Target, an N-acetyltransferase domain-containing protein (possibly just one domain of it): MTRELVTVDELNLLQMDQYTELLEESRDEPMFYGKALDPKRPRQIVLDEEDNVVGAFEFTRTYWEGTYYWRANRPYVLKKYRGRGLMVPALRFWFLNRRPALAWIDEENIASIRLFFSLGFSKDKPGVMHGKQGHFYVLH

Starting binder, a 64-residue minibinder: MDPDIRKAVFYAMIMYEFRQRGLTSKEELERYLRENYPGLSEEDREAIIAIYLNLLDDSDRRLN

Co-folded model of the target and the binder:
Amino acid sequence: MTRELVTVDELNLLQMDQYTELLEESRDEPMFYGKALDPKRPRQIVLDEEDNVVGAFEFTRTYWEGTYYWRANRPYVLKKYRGRGLMVPALRFWFLNRRPALAWIDEENIASIRLFFSLGFSKDKPGVMHGKQGHFYVLH
Amino acid sequence: MDPDIRKAVFYAMIMYEFRQRGLTSKEELERYLRENYPGLSEEDREAIIAIYLNLLDDSDRRLN
Repeated sequence: MTRELVTVDELNLLQMDQYTELLEESRDEPMFYGKALDPKRPRQIVLDEEDNVVGAFEFTRTYWEGTYYWRANRPYVLKKYRGRGLMVPALRFWFLNRRPALAWIDEENIASIRLFFSLGFSKDKPGVMHGKQGHFYVLH
Repeated sequence: MDPDIRKAVFYAMIMYEFRQRGLTSKEELERYLRENYPGLSEEDREAIIAIYLNLLDDSDRRLN
């Protein structure tokens, strides 16, 4: 299925209600540590073929190892849309023109590690963030 | 509703207005907010503008 990415400024009233539902539901996500939502972060919105809001992720640029990397953080798919493989194609499309890219992933977050490997990221150096052991992952 | 979620939705609605009016420069965005949302804090104005400019930059990459 074709997936469309939009930003929050492109949402109509129905989609805004769906986005609100997504934000409320995502607060329960354990790997977001209860502090995932930051209203001051830009977000991409994942739409299905019927233009429903099914998921989102935050994005930013970060300086690391001498240059700027793109980051997509806190990807989330609404529970009612899970198991349909919606996030991977969206992230793959988003990263097509946004290289190099960087992620730090908690070593215990197996789901995120699998997701970013499927996008073509390679494991890089270890690092500690948020008091947790993990690794940086890079996509060129 | 969680205050952070309420704020995020409020920001999105304002940025929808920016898009509908074709506003793209920092000066236009700031003028619009001062004229139409005079009660916003400086922190909120700066955040909304910074977020929207990032969204515009990202949208340009999708077109390329």

The binder's first helix lies along target Met16, Thr20, Leu23, Leu37 and Pro39, while its third runs from target Lys40 and Pro42 toward Trp94 and Arg98. Both meet the acidic target residue Asp9. All structures and binding outcomes here are computed, with nothing measured. Each mutant is compared with the best design so far, the parent sequence.

## Mutant 1: Ala8 and Glu43

Changing alanine 8 to glycine and glutamate 43 to asparagine is predicted to compromise binding. In the parent sequence, Ala8 touches target Pro39 and Glu43 forms a salt bridge with target Lys40. The mutant cannot be placed reliably on the target, so its contacts are unknown. Glycine may loosen the helix and asparagine removes a charge, but either could be responsible.

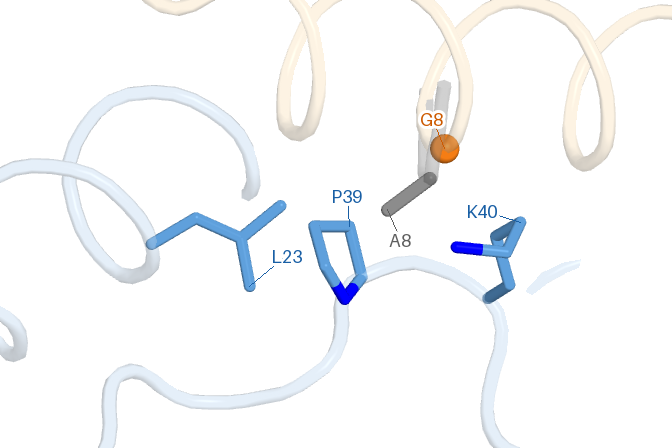
Alanine 8 to glycine near target Leu23, Pro39 and Lys40, with the old side chain gray, the new orange and target residues blue. The close-ups each come from a single predicted structure, whose polar contacts are dashed; a bond that most other predictions lack is treated as absent in the text.

## Mutant 2: Leu55

With leucine 55 changed to isoleucine, the modelled binder holds the target more tightly. Leucine touches target Thr7, Asp9, Pro42 and Phe59, whereas isoleucine keeps only Thr7, so the contacts don't explain the gain. Ile55 is carried forward.

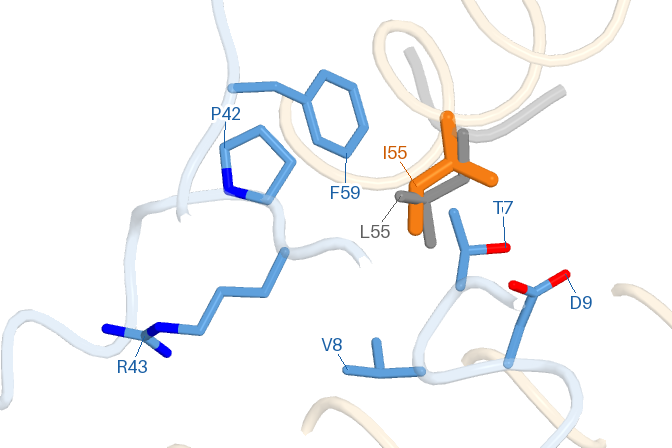
Leucine 55 to isoleucine, with target Thr7, Asp9, Pro42 and Phe59.

## Mutant 3: Asp4 and Glu43

Next are aspartate 4 to asparagine and glutamate 43 to lysine, and the predicted call is reduced binding. Asn4 keeps target Leu37 but loses Pro39. Lys43 replaces the salt bridge to target Lys40 with two neighboring positive charges, a plausible cause, though not one tested alone.

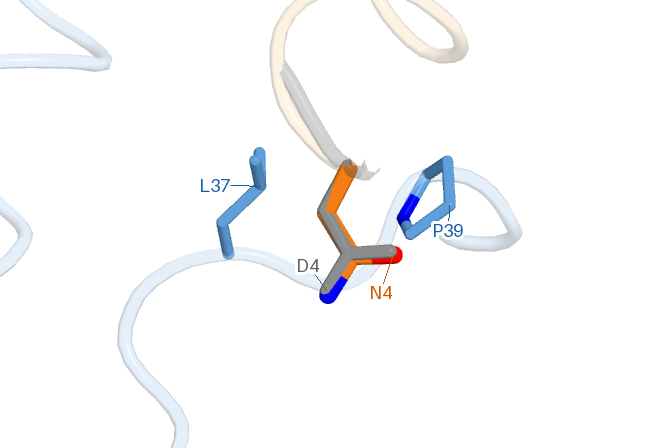
Aspartate 4 to asparagine, with target Leu37 and Pro39.

## Mutant 4: Tyr16 and Ile51

If the binder takes tyrosine 16 to asparagine and isoleucine 51 to valine, the complex is expected to be more stable. Tyr16 simply rests against target Asp9, while the small amide of Asn16 hydrogen-bonds to the backbone of target Asp9 and Leu11. Val51 retains isoleucine's contacts with target Lys40 and Pro42. The new hydrogen bonds may explain the gain, but the substitutions are untested separately, and both join the parent sequence.

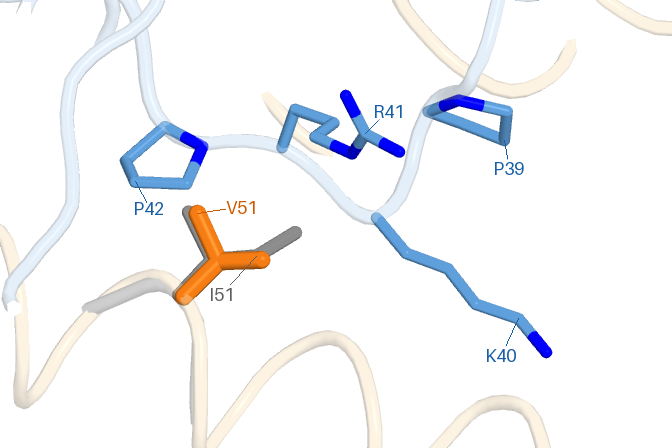
Isoleucine 51 to valine, with target Pro39, Lys40, Arg41 and Pro42.

## Mutant 5: Ile5

Isoleucine 5 to valine makes no real difference to predicted binding. The shorter side chain still reaches target Leu23 and Glu24 but loses Leu37. A new backbone hydrogen bond between binder Asp2 and target Glu24 may compensate. Ile5 stays.

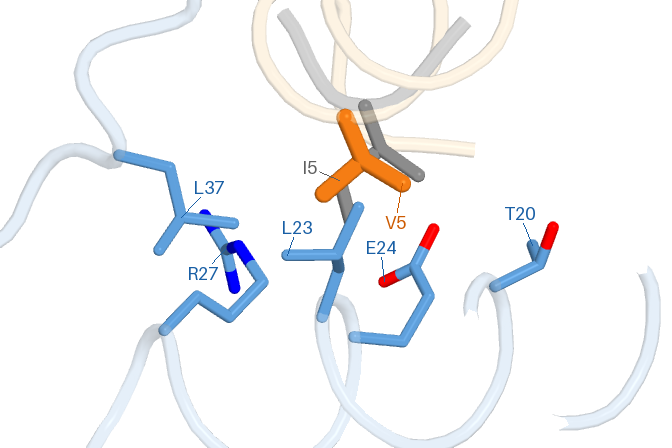
Isoleucine 5 to valine, with target Leu23, Glu24 and Leu37.

## Mutant 6: Ala12 and Arg61

The mutant with alanine 12 to tyrosine and arginine 61 to glutamine looks like a big step backward in the prediction. Tyr12 keeps target Val8 and Met16, adding Tyr19 and a hydrogen bond to Arg43. Gln61 stays against target Trp70 and Arg98, escapes a nearby positive charge and gains a backbone hydrogen bond with target Asn97. However, binder Met1 and Val9 both leave target Thr20, suggesting that the bulky ring displaces the first helix.

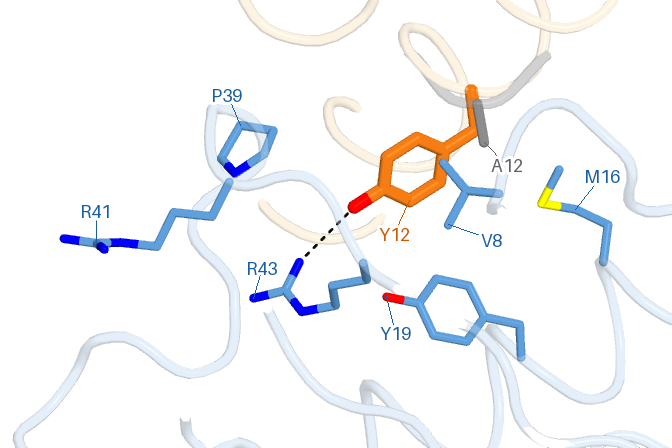
Alanine 12 to tyrosine, with target Val8, Met16, Tyr19 and Arg43.

## Mutant 7: Ala12

On its own, alanine 12 to arginine is predicted to weaken binding severely. Arg12 keeps target Val8 and Met16 and hydrogen-bonds to the backbone of target Leu11, but binder Asn16 loses its own bond there. Binder Met1 and Val9 again leave target Thr20. Two chemically different large residues causing the same loss suggests that position 12 has little room.

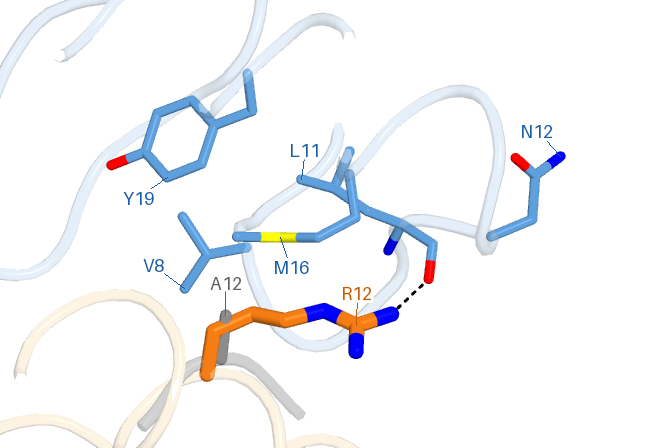
Alanine 12 to arginine, with target Val8, Leu11 and Met16.

## Mutant 8: Arg62

After arginine 62 to lysine, the modelled binder holds the target much as before. Arg62, in the closing loop, pairs with target Glu10 but also sits near positively charged target Arg98. Lysine only grazes both, so the lost attraction and lost repulsion may cancel. Arg62 stays.

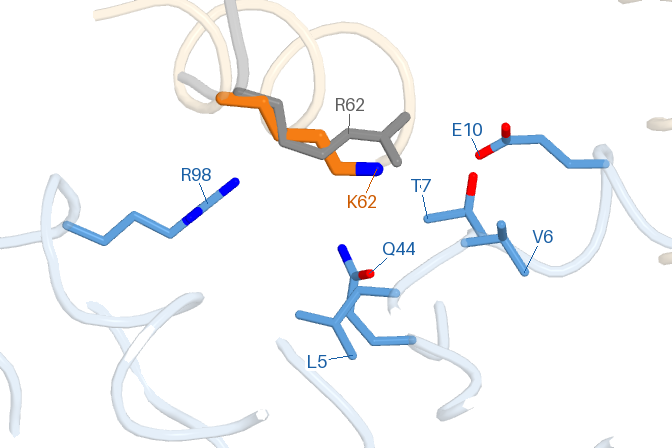
Arginine 62 to lysine, with target Glu10, Gln44 and Arg98.

## Mutant 9: Asp2

For aspartate 2 to glutamine, the predicted call is weaker binding. Neutral glutamine still touches target Arg27 but cannot form aspartate's salt bridge with it. That pairing seems to help anchor the binder's N-terminal loop.

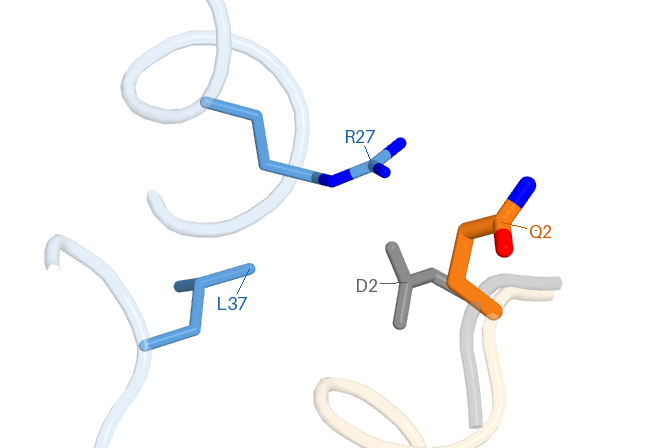
Aspartate 2 to glutamine, with target Arg27 and Leu37.

## Mutant 10: Arg19

Given arginine 19 to lysine, the complex is expected to be about as stable as before. Arginine forms salt bridges with target Asp9 and Glu10. Lysine touches both but bridges only to Glu10, which apparently suffices. The parent sequence keeps Arg19.

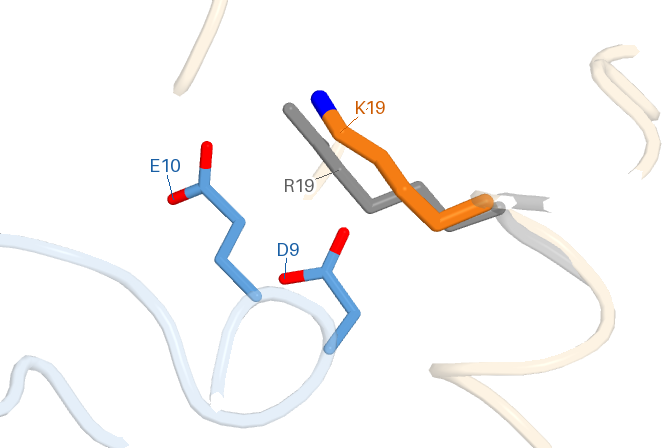
Arginine 19 to lysine, with target Asp9 and Glu10.

## Mutant 11: Asn54 and Ile55

Asparagine 54 to isoleucine with isoleucine 55 to phenylalanine leaves predicted binding about the same. Ile54 adds target Phe59 to its Pro42 contact, and Phe55 spreads beyond target Thr7 onto Val8, Asp9, Pro42 and Phe59. Binder Asp58 meanwhile loses hydrogen bonds with target Trp94 and Arg98, perhaps offsetting the extra packing. Neither substitution is kept.

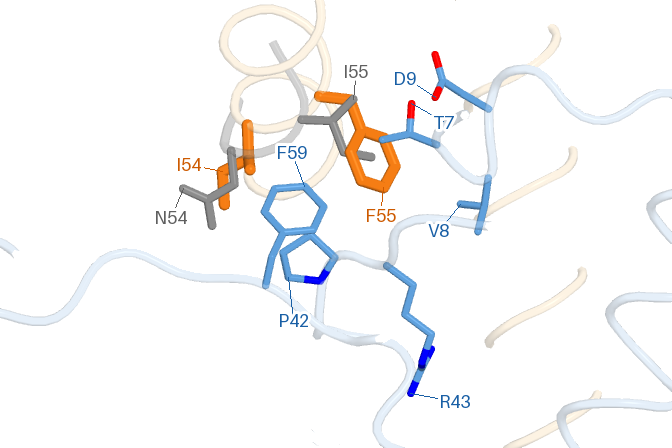
Asparagine 54 to isoleucine and isoleucine 55 to phenylalanine, with target Thr7, Asp9, Pro42 and Phe59.

## Mutant 12: Ser59

Serine 59 to lysine looks like an improvement in the model. Serine makes no lasting target contact, whereas the long, positive lysine forms salt bridges with target Asp9 and Glu10. Binder Arg19 gives up its own bridges to them and hydrogen-bonds to the Asp9 backbone instead. Both helices now make polar contacts with this acidic patch, probably explaining the gain. Lys59 joins the parent sequence.

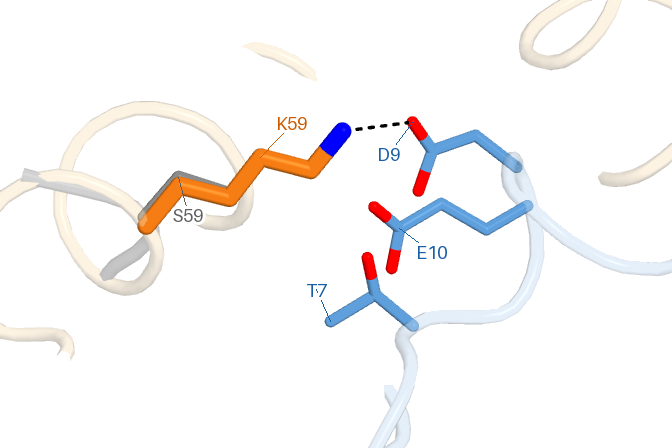
Serine 59 to lysine, with target Thr7, Asp9 and Glu10.

## Mutant 13: Asp2 and Lys59

Aspartate 2 to glutamate with lysine 59 to alanine is predicted to compromise binding badly. Glu2 keeps the charge but loses the salt bridge to target Arg27, which binder Asp4 picks up. Ala59 cannot reach target Asp9 or Glu10. Both losses fit the earlier single substitutions, though their shares here are unknown.

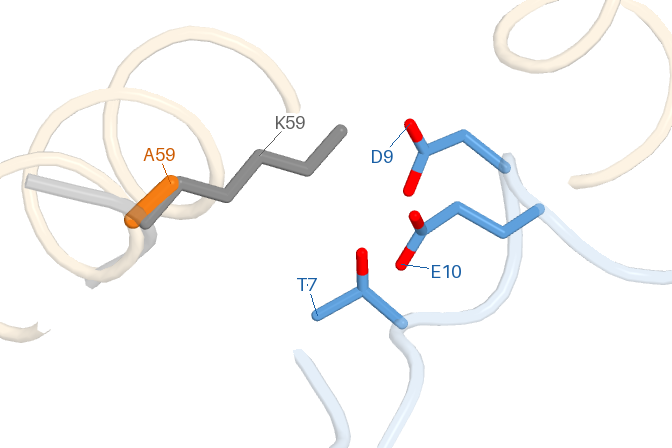
Lysine 59 to alanine, with target Thr7, Asp9 and Glu10.

## Mutant 14: Ala47 and Asp58

With alanine 47 to arginine and aspartate 58 to asparagine, the modelled binder holds the target far more loosely. Arg47 touches target Lys40 as alanine does, but brings a positive charge. Asn58 still hydrogen-bonds to target Gln44 and Arg98, yet loses the Arg98 salt bridge and the bond to Trp94. Either change in charge could be costly.

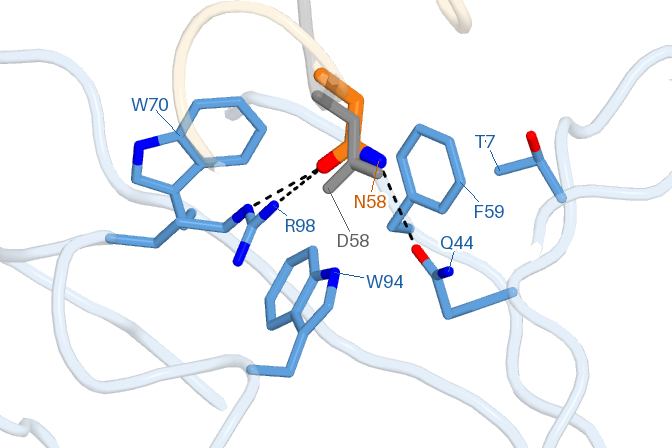
Aspartate 58 to asparagine, with target Gln44, Phe59, Trp94 and Arg98.

## Mutant 15: Ile5 and Ile55

For isoleucine 5 to leucine and isoleucine 55 to methionine, the predicted call is much weaker binding. Leu5 keeps target Leu23, Glu24 and Leu37 but loses Arg27, while Met55 adds target Val8 and Asp9 to Thr7 and Pro42. Binder Met1 leaves target Thr20 and binder Val9 leaves target Met16. The first helix may be sitting less well, though neither substitution can be singled out.

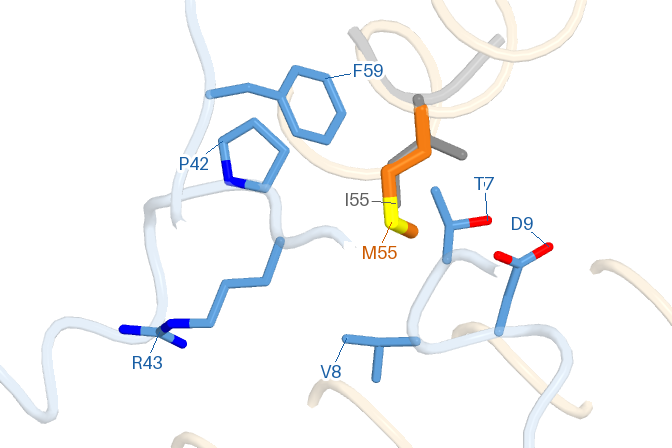
Isoleucine 55 to methionine, with target Thr7, Val8, Asp9 and Pro42.

## Mutant 16: Asp4

If aspartate 4 becomes glutamate, the complex is expected to be about as stable as before. Aspartate rests against target Leu37, while glutamate only brushes Leu37 and Pro39, suggesting this contact contributes little. Asp4 stays.

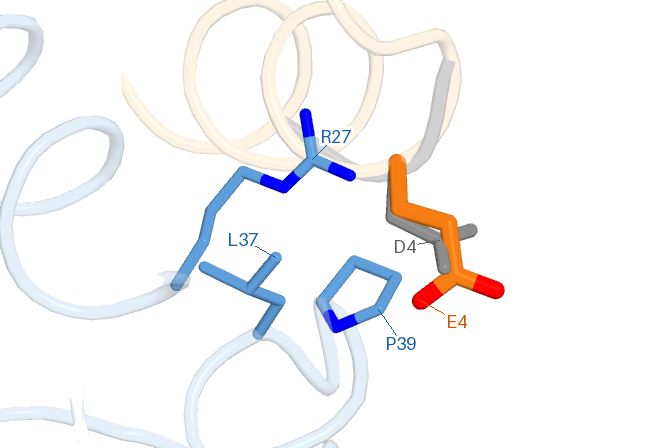
Aspartate 4 to glutamate, with target Arg27, Leu37 and Pro39.

## The resulting design

The best design is mutant 12, carrying tyrosine 16 to asparagine, isoleucine 51 to valine, leucine 55 to isoleucine and serine 59 to lysine. Its interface is confidently modelled, and it is predicted to bind far better than the starting binder.

Final sequence: MDPDIRKAVFYAMIMNEFRQRGLTSKEELERYLRENYPGLSEEDREAIIAVYLNILDDKDRRLN

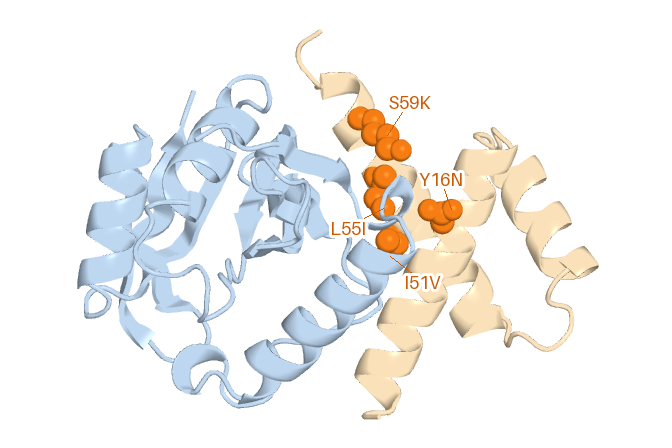
The whole final complex, with the target pale blue, the binder pale orange and side chains that differ from the start as orange spheres.

The predictions favor a binder that surrounds target Asp9 and Glu10 with Lys59, a positive residue at 19 and Asn16 bonding to the nearby target backbone. They also favor aspartate at binder position 2 facing target Arg27. Binder Glu43 and Asp58 appear to suit target Lys40 and Arg98, though that evidence comes from double mutants.

For packing, the predictions favor a small residue at binder position 12 against target Val8 and Met16, isoleucine or valine at 5, and isoleucine at 55, with Val51 retained beside target Pro42. Binder positions 4 and 62 tolerate conservative substitutions. Avoid bulk at 12, removing or reversing the acidic anchors, and assuming that a side chain helps just because it touches more of the target.